# Designing a minibinder for a resolvase/invertase-type recombinase

The target is a resolvase/invertase-type recombinase catalytic domain-containing protein from unclassified Paracoccaceae.

Target sequence: MIIGYSRIALFQSQLEAEEQVAMLLNYGCLEEHIYQEQTAAQDLRGQLRLALNALRKGDKLVLCKLSALGSTLGELSAAFLEIDRKSADLVILDIGGLRMDSGQKTGQAMFKSLRELADLPHEVQREKKFEAVKAQRDVL

Starting binder: MSLKELLRELEEVAEELVKEGGPSEEYREIIERAVESIRNLIEAARRSGDPEAVALAEALGAEILEMIAEEARRAIEEARRRRRRRR

The predicted pose of the binder on its target:
């Protein structure tokens, strides 16, 4: 199944929302399988949650832009974890004018790197915690 | 916006993070690791011989680095606000 997701910021217009939906329809998303919302960056993305919950093995989640999933690396990491847990593919229609599809060979490598990049804050935090535990032992 | 210009901006942000110290140093480390990882991704794409892979790696790298730069600037502002409140 092809599940589309469209998110625009509160300052963006309805025309921009229509343009995203048109891109998703042109890719092949059925209108009834497109989840849409307009939210501030820090707000919960309720429609994104519904789209992720609807994913099954072999499905594709289709976005117009990477930033639809979130405005921080942590938000991206959480979404990527869910996509991977569902054994679904991620399709991004516009990264610098190019398409990424994690179901294709080139996109597989890109998605792997994207997941690793999005996880960097957690990795750095984990290493800092380890250093703190080690320093406490040395003081004792 | 070009990857080259973004890398230059990230050098400036990293210098400012060093001045702030504390929690903002975490973002300096994130920047350094992200730049290295993106450089490696682009080199791997070049070795594949696929110019579309190179273009995609560069575009993806630019998007991620821009997001990191914004997060780092917010971390700098947060550190500055916390010091002002504690005085």
């Amino acid at each position: 199944m092809i599940i589309g997701y469209s998110r625009i910021a509160l300052f963006q217009s309805q025309l921009e929302a229509e343009e995203q939906v048109a891109m998703l329809l042109n890719y092949g998303c059925l209108e009834e399988h497109i989840y849409q919302e307009q939210t501030a960056a820090q707000d919960l993305r309720g429609q994104l949650r519904l789209a992720l919950n609807a994913l099954r093995k072999g499905d594709k989640l289709v976005l117009c832009k990477l930033s639809a999933l979130g405005s921080t690396l942590g938000e991206l990491s959480a979404a990527f974890l869910e996509i991977d847990r569902k054994s679904a593919d991620l399709v991004i229609l516009d990264i610098g004018g190019l398409r990424m599809d994690s179901g294709q060979k080139t996109g597989q490598a890109m998605f792997k790197s994207l997941r690793e990049l999005a996880d960097l804050p957690h990795e750095v935090q984990r290493e800092k915690k380890f250093e703190a535990v080690k320093a406490q032992r040395d003081v004792l | 916006m070009s990857l080259k210009e973004l890398l230059r901006e990230l050098e400036e942000v990293a210098e400012e993070l060093v001045k702030e110290g504390g929690p903002s140093e975490e973002y300096r480390e994130i920047i350094e690791r992200a730049v290295e990882s993106i450089r490696n991704l682009i080199e791997a794409a070049r070795r594949s011989g696929d110019p579309e892979a190179v273009a995609l790696a560069e575009a993806l790298g630019a998007e991620i680095l821009e997001m990191i730069a914004e997060e780092a600037r917010r971390a700098i502002e947060e550190a500055r606000r916390r010091r002002r409140r504690r005085r």

Every structure and outcome here is predicted, and none is measured.

## Round 1: L41→F + A53→S

How does the starting binder fare with these mutations?

Result: Computed binding goes down. In binder helix 2, F41 meets the same target residues as leucine, M110 and S113, so the ring adds bulk without new partners. S53 in helix 3 stays at the fringe, and binder I64 loses target L73. The starting design remains the template, the best design so far.

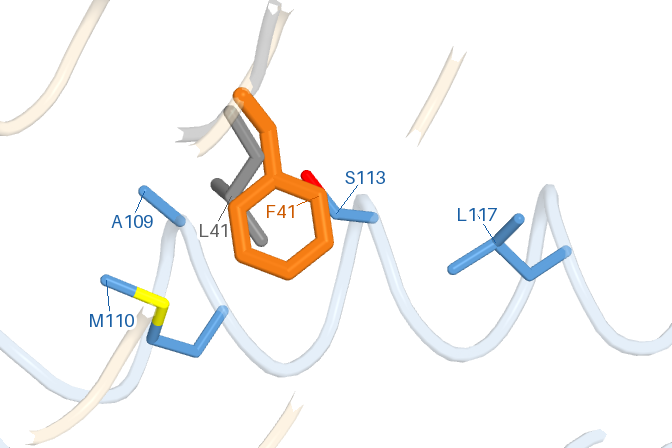
L41→F near target M110 and S113, with the old side chain gray, the new one orange and target residues blue. The close-ups each come from a single predicted structure, whose polar contacts are dashed; a bond that most other predictions lack is treated as absent in the text.

## Round 2: E29→D + L60→K + I64→V

What follows from these changes across both helices?

Result: The binder is far less likely to bind, by the model. In helix 3, K60 loses target L114, and the shorter V64 loses target L73 and L114. Adding charge and removing bulk at this hydrophobic patch probably outweighs D29's new salt bridge to target K128.

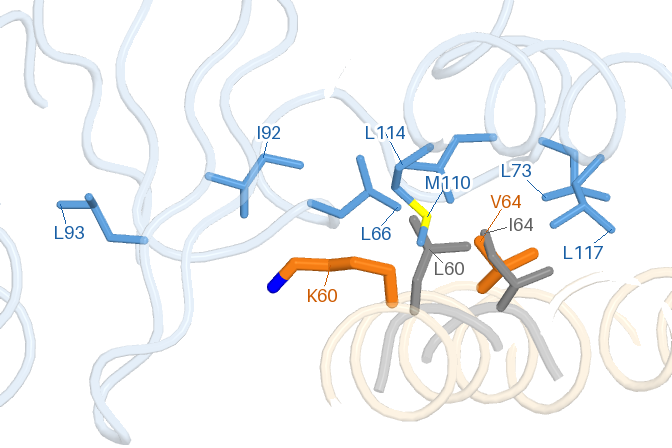
L60→K + I64→V with target L73, M110, L114 and L117.

## Round 3: E26→F + L41→Q

What if helix 2 gains a ring and an amide?

Result: Computed binding is about unchanged, so the template stays. F26 extends glutamate's contact with target V124 to P121 and Q125, while polar Q41 gives up target M110. A gain and a loss may cancel.

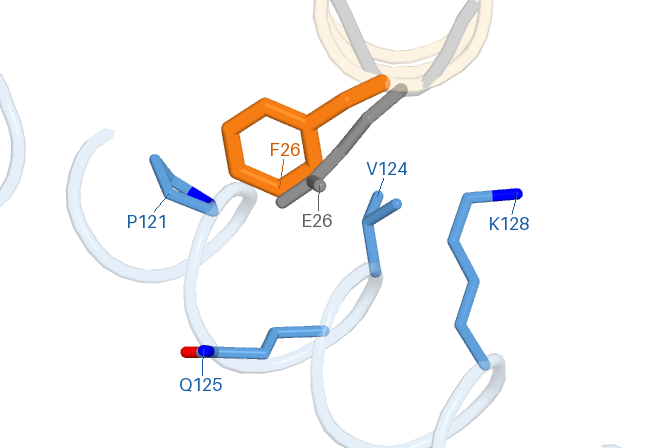
E26→F beside target P121, V124 and Q125.

## Round 4: R33→M + I68→R

Does it matter which helix carries an arginine?

Result: This variant is far inferior by the score. M33 loses target V124 and the salt bridge to E127. In helix 3, R68 keeps target L73, reaches P121 and hydrogen-bonds to the L117 backbone, but brings charge into nonpolar surroundings. Either mutation could be costly.

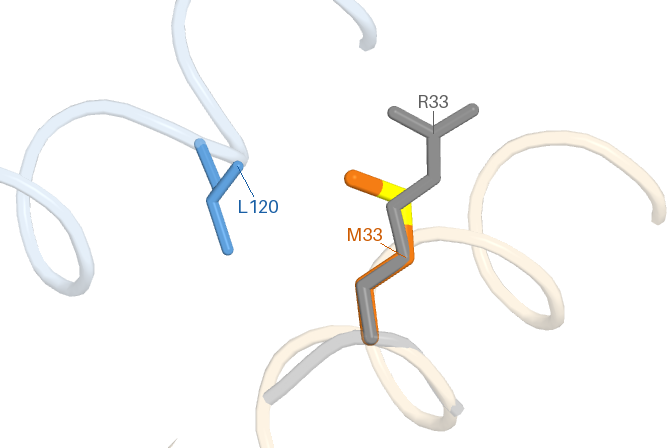
R33→M near target L120, with the old binder laid onto the new pose.

## Round 5: E26→M + I68→F

How do methionine and phenylalanine fare at these positions?

Result: The design is a better predicted binder and becomes the template. Where I68 touched only target L73, F68 also lies against L117, L120 and P121. M26 trades target V124 for Q125, and binder R33 adds a salt bridge to target E123. The ring's hydrophobic reach is a plausible cause, though neither mutation is tested alone.

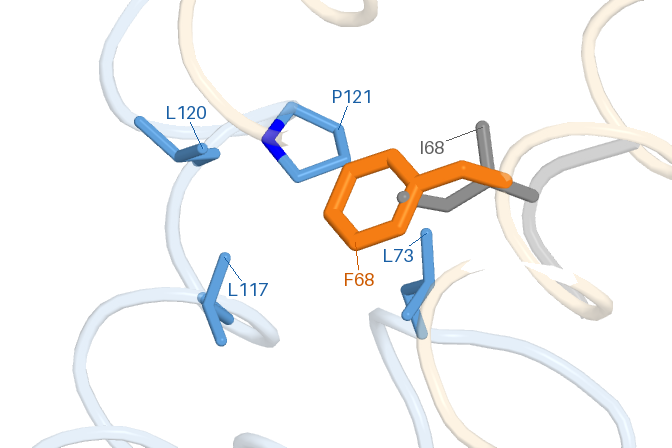
I68→F among target L73, L117, L120 and P121.

## Round 6: S37→K + I64→M

What do longer, flexible side chains do?

Result: The score is essentially level, and neither is kept. In helix 2, K37 rests on target L117 and L120, where serine only grazed L117. M64 swaps target L73 for A118, while binder M67 loses target L73 and F68 loses P121. Packing seems redistributed rather than improved.

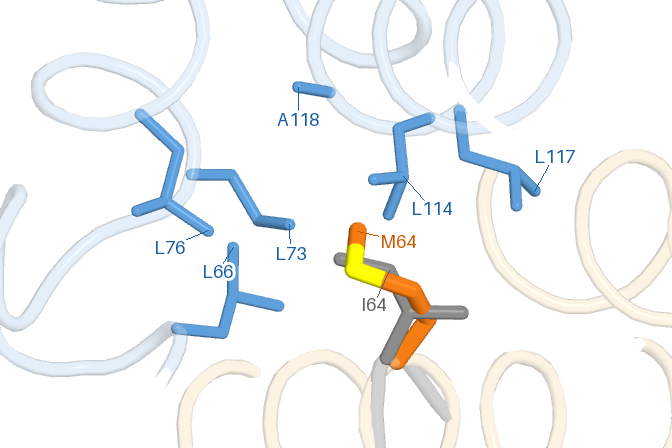
I64→M with target L73, L114, L117 and A118.

## Round 7: R33→A + E63→L + F68→Y

How does the template respond to this trio?

Result: Computed binding goes down sharply. A33 forfeits the salt bridges to target E123 and E127, and L63 in helix 3 only brushes target I95, where glutamate packed. Y68 hydrogen-bonds to the target L117 backbone but stops packing against L117 and L120. As in round 4, removing R33 coincides with a polar group at 68, so their effects stay entangled.

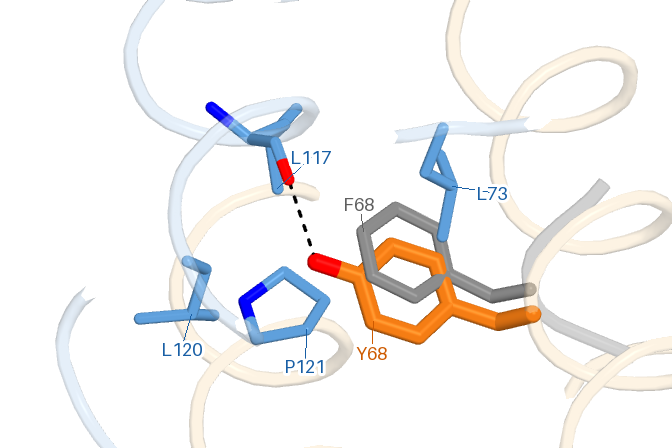
F68→Y with target L73, L117, L120 and P121.

## Round 8: M26→H + A55→Y + L56→I

What happens when early helix 3 changes along with position 26?

Result: The variant is a much poorer predicted binder, with no reliable placement on the target. In the template, M26 touches target Q125, A55 skims L98, and L56 nestles against L98, M100 and M110. Branched isoleucine or bulky tyrosine may fit badly, but there are no trustworthy new contacts to check.

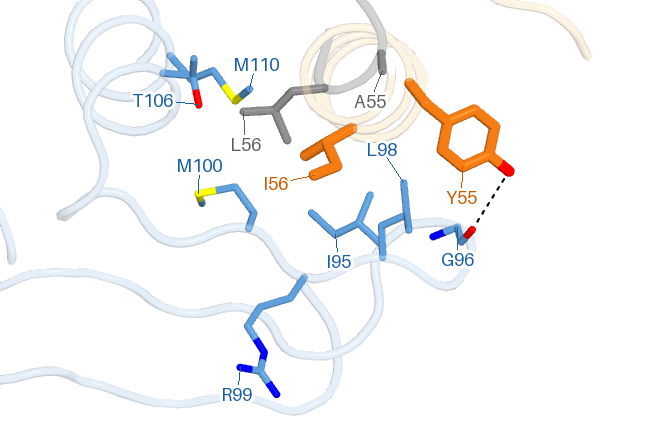
A55→Y + L56→I near target L98, M100 and M110.

## Round 9: D50→A + A55→E + E63→Q

What comes of rearranging the binder's acidic residues?

Result: By the model, it is about as likely to bind, and the template stands. Loop residue 50 loses a faint touch on target T106, E55 settles against target L98, and Q63 exchanges packing on target I95 for glancing contacts around it. The charges at 50 and 63 appear dispensable.

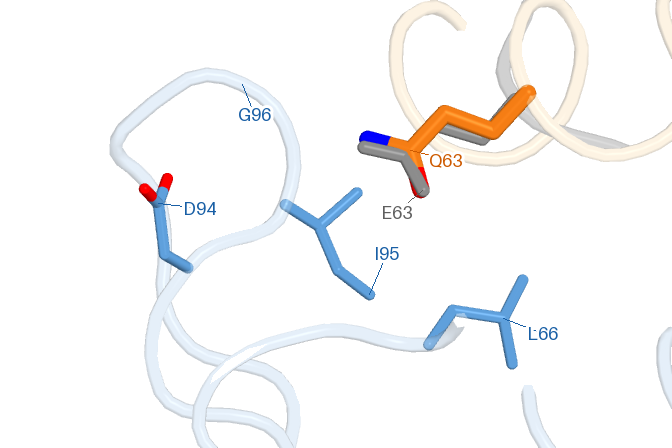
E63→Q near target L66, D94, I95 and G96.

## Round 10: M26→Y + M67→I + E71→A

What is the effect of enlarging position 26 and shortening two helix 3 residues?

Result: The design is inferior by the score. Y26 gains packing on target P121 and V124 and a hydrogen bond to the P121 backbone. However, I67 loses target T72 and L76, and A71 loses glutamate's packing and backbone hydrogen bond with target L73. The weakened hold around L73 probably dominates.

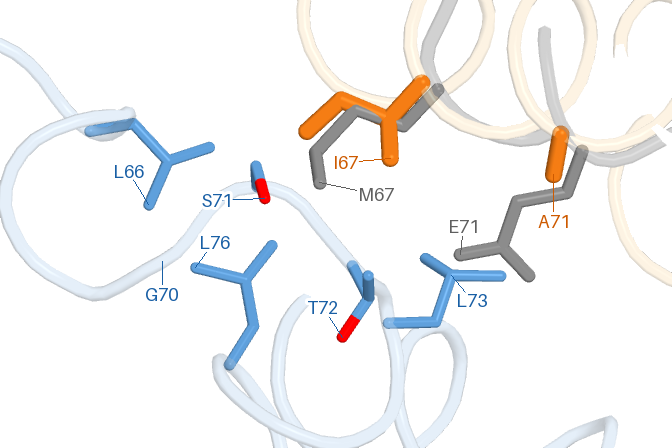
M67→I + E71→A beside target T72, L73 and L76.

## Round 11: E29→M + F68→S + E71→G

How does one nonpolar replacement combine with two small ones?

Result: Computed binding goes down steeply. M29 lies against target V124 and K128, escaping repulsion from E127 but giving up the K128 salt bridge. S68 abandons nearly all the ring's contacts, and G71, a poor helix former, loses the hydrogen bond to target L73. Stripping this part of helix 3 is the likelier cause.

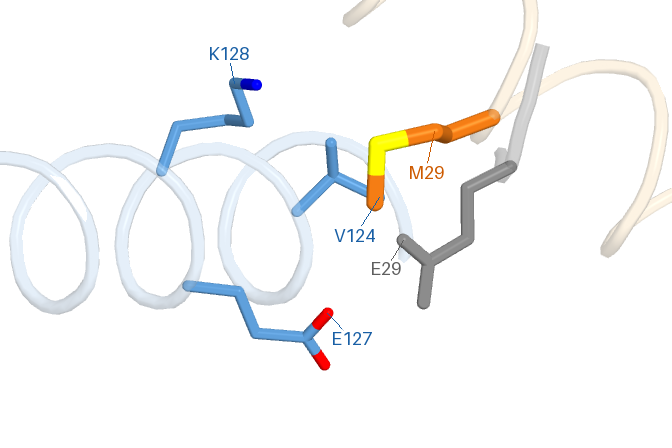
E29→M near target V124, E127 and K128.

## Round 12: M67→Y + R87→S

What does a tyrosine at 67 do alongside a change in the tail?

Result: Computed binding holds roughly steady, and the template is retained. Y67 keeps methionine's contacts with target T72, L73 and L76, adds S71 and hydrogen-bonds to the G70 backbone. Binder residue 87 stays off the target in both forms. The extra contacts bring no evident benefit.

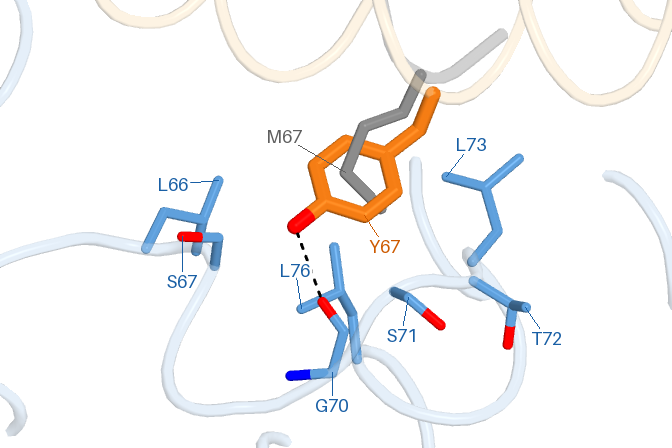
M67→Y with target G70, S71, T72, L73 and L76.

## Round 13: L56→F + A59→D + E63→I

What happens when this stripe of helix 3 is replaced?

Result: The binder is much less likely to bind, by the model, which finds no dependable arrangement for the complex. In the template, A59 and E63 both rest on target I95. D59 could force charge against that nonpolar residue, and F56 could crowd leucine's site by target L98, M100 and M110.

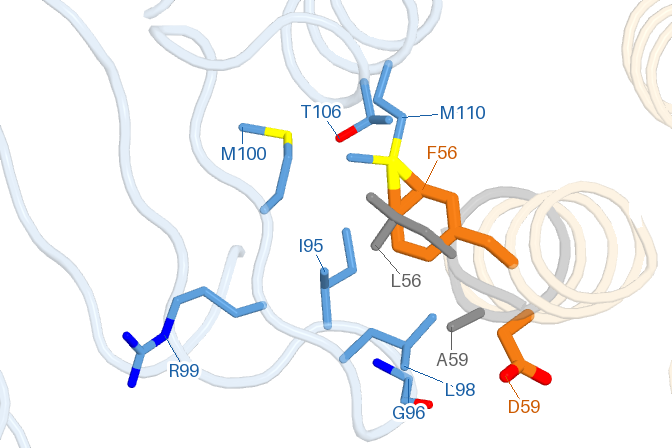
L56→F + A59→D near target I95, L98, M100 and M110.

## Round 14: M26→N + A34→I + A57→V

How do an amide and two branched side chains fare?

Result: This is a poorer predicted binder. N26 shifts from target Q125 to V124, I34 in helix 2 firms up a faint contact with target L120, and V57 in helix 3 keeps target M110. Meanwhile, binder R33 loses its bridge to target E123, and L41 loses M110. Bulk replacing the alanines may nudge the helices out of position.

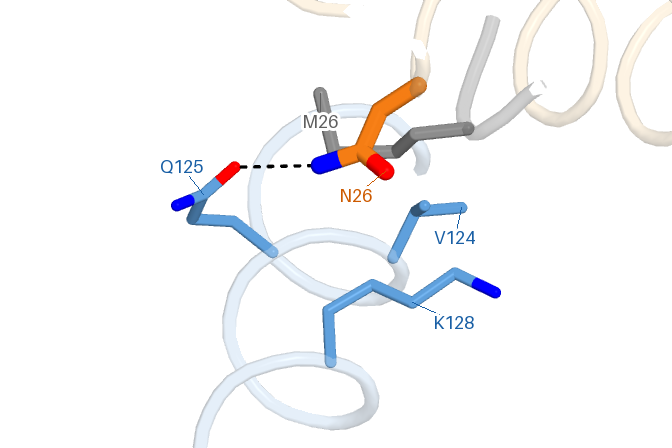
M26→N near target V124, Q125 and K128.

## Round 15: E29→D + L56→P + E63→D

What follows from two shorter acids and a proline?

Result: The variant is far inferior by the score, and its position on the target is uncertain. The aspartates replace glutamates that met target K128 and I95. P56 removes leucine's hydrophobic bulk and probably distorts helix 3, since proline cannot donate a backbone hydrogen bond.

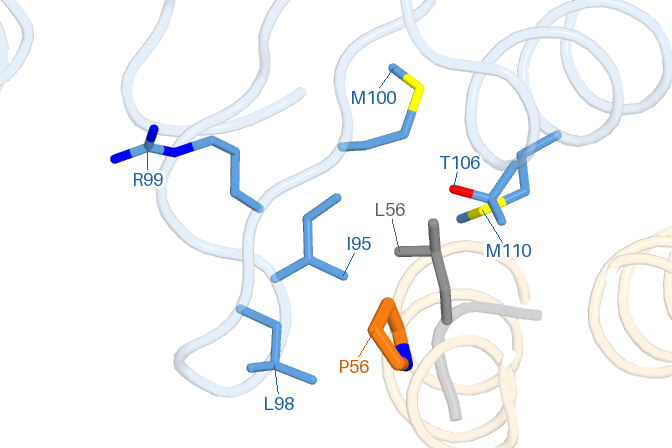
L56→P near target L98, M100 and M110.

## Round 16: P23→E + Y27→W + M67→Y

What if tyrosine 67 comes with two changes early in helix 2?

Result: Computed binding goes up, and all three mutations are kept. W27 reaches target L73 and P121, whereas tyrosine had no stable contact, although binder F68 lets go of P121. Y67 repeats its round 12 contacts, including the bond to target G70. Since that round was neutral, W27 is the likeliest contributor, but E23, which stays off the target, might help by altering the helix start.

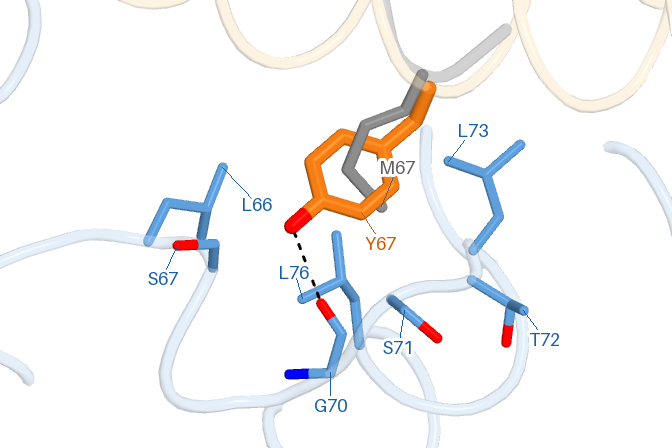
M67→Y beside target G70, S71, T72, L73 and L76.

## What this target wants from a binder

The best design comes from round 16 and carries P23→E + E26→M + Y27→W + M67→Y + I68→F. It is a far better predicted binder than the start, with a confidently modelled interface.

Final binder: MSLKELLRELEEVAEELVKEGGESEMWREIIERAVESIRNLIEAARRSGDPEAVALAEALGAEILEYFAEEARRAIEEARRRRRRRR

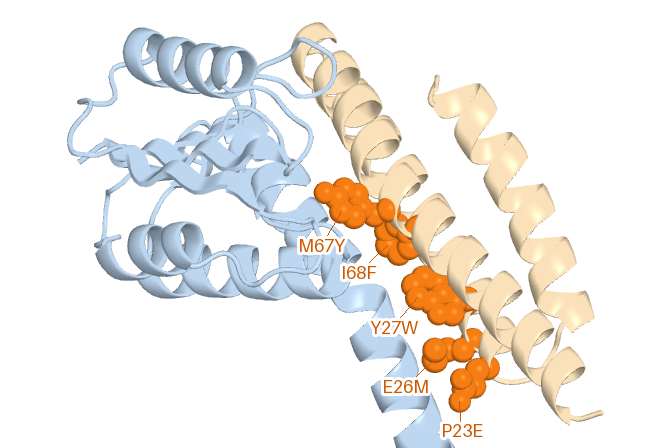
The final complex, with the target pale blue, the binder pale orange and side chains that differ from the start as orange spheres.

The predictions favor broad hydrophobic coverage of target L73, L117, L120 and P121, supplied by binder F68 and W27, with methionine or tyrosine at 67. Binder L41, L56, L60 and I64 continue that coverage over target M110, L114 and their neighbors, and methionine appears acceptable at 64. Small alanines suit 57 and 59. The favored polar contacts are binder R33's salt bridges to target E123 and E127, and binder E71's hydrogen bond to the target L73 backbone.

The predictions argue against polar or small residues at 68, charge at 59 or 60, shortening 64, and replacing R33, L56 or E71. All three L56 variants lack a reliable binding position. Because mutations always come in groups, each of these warnings is an inference.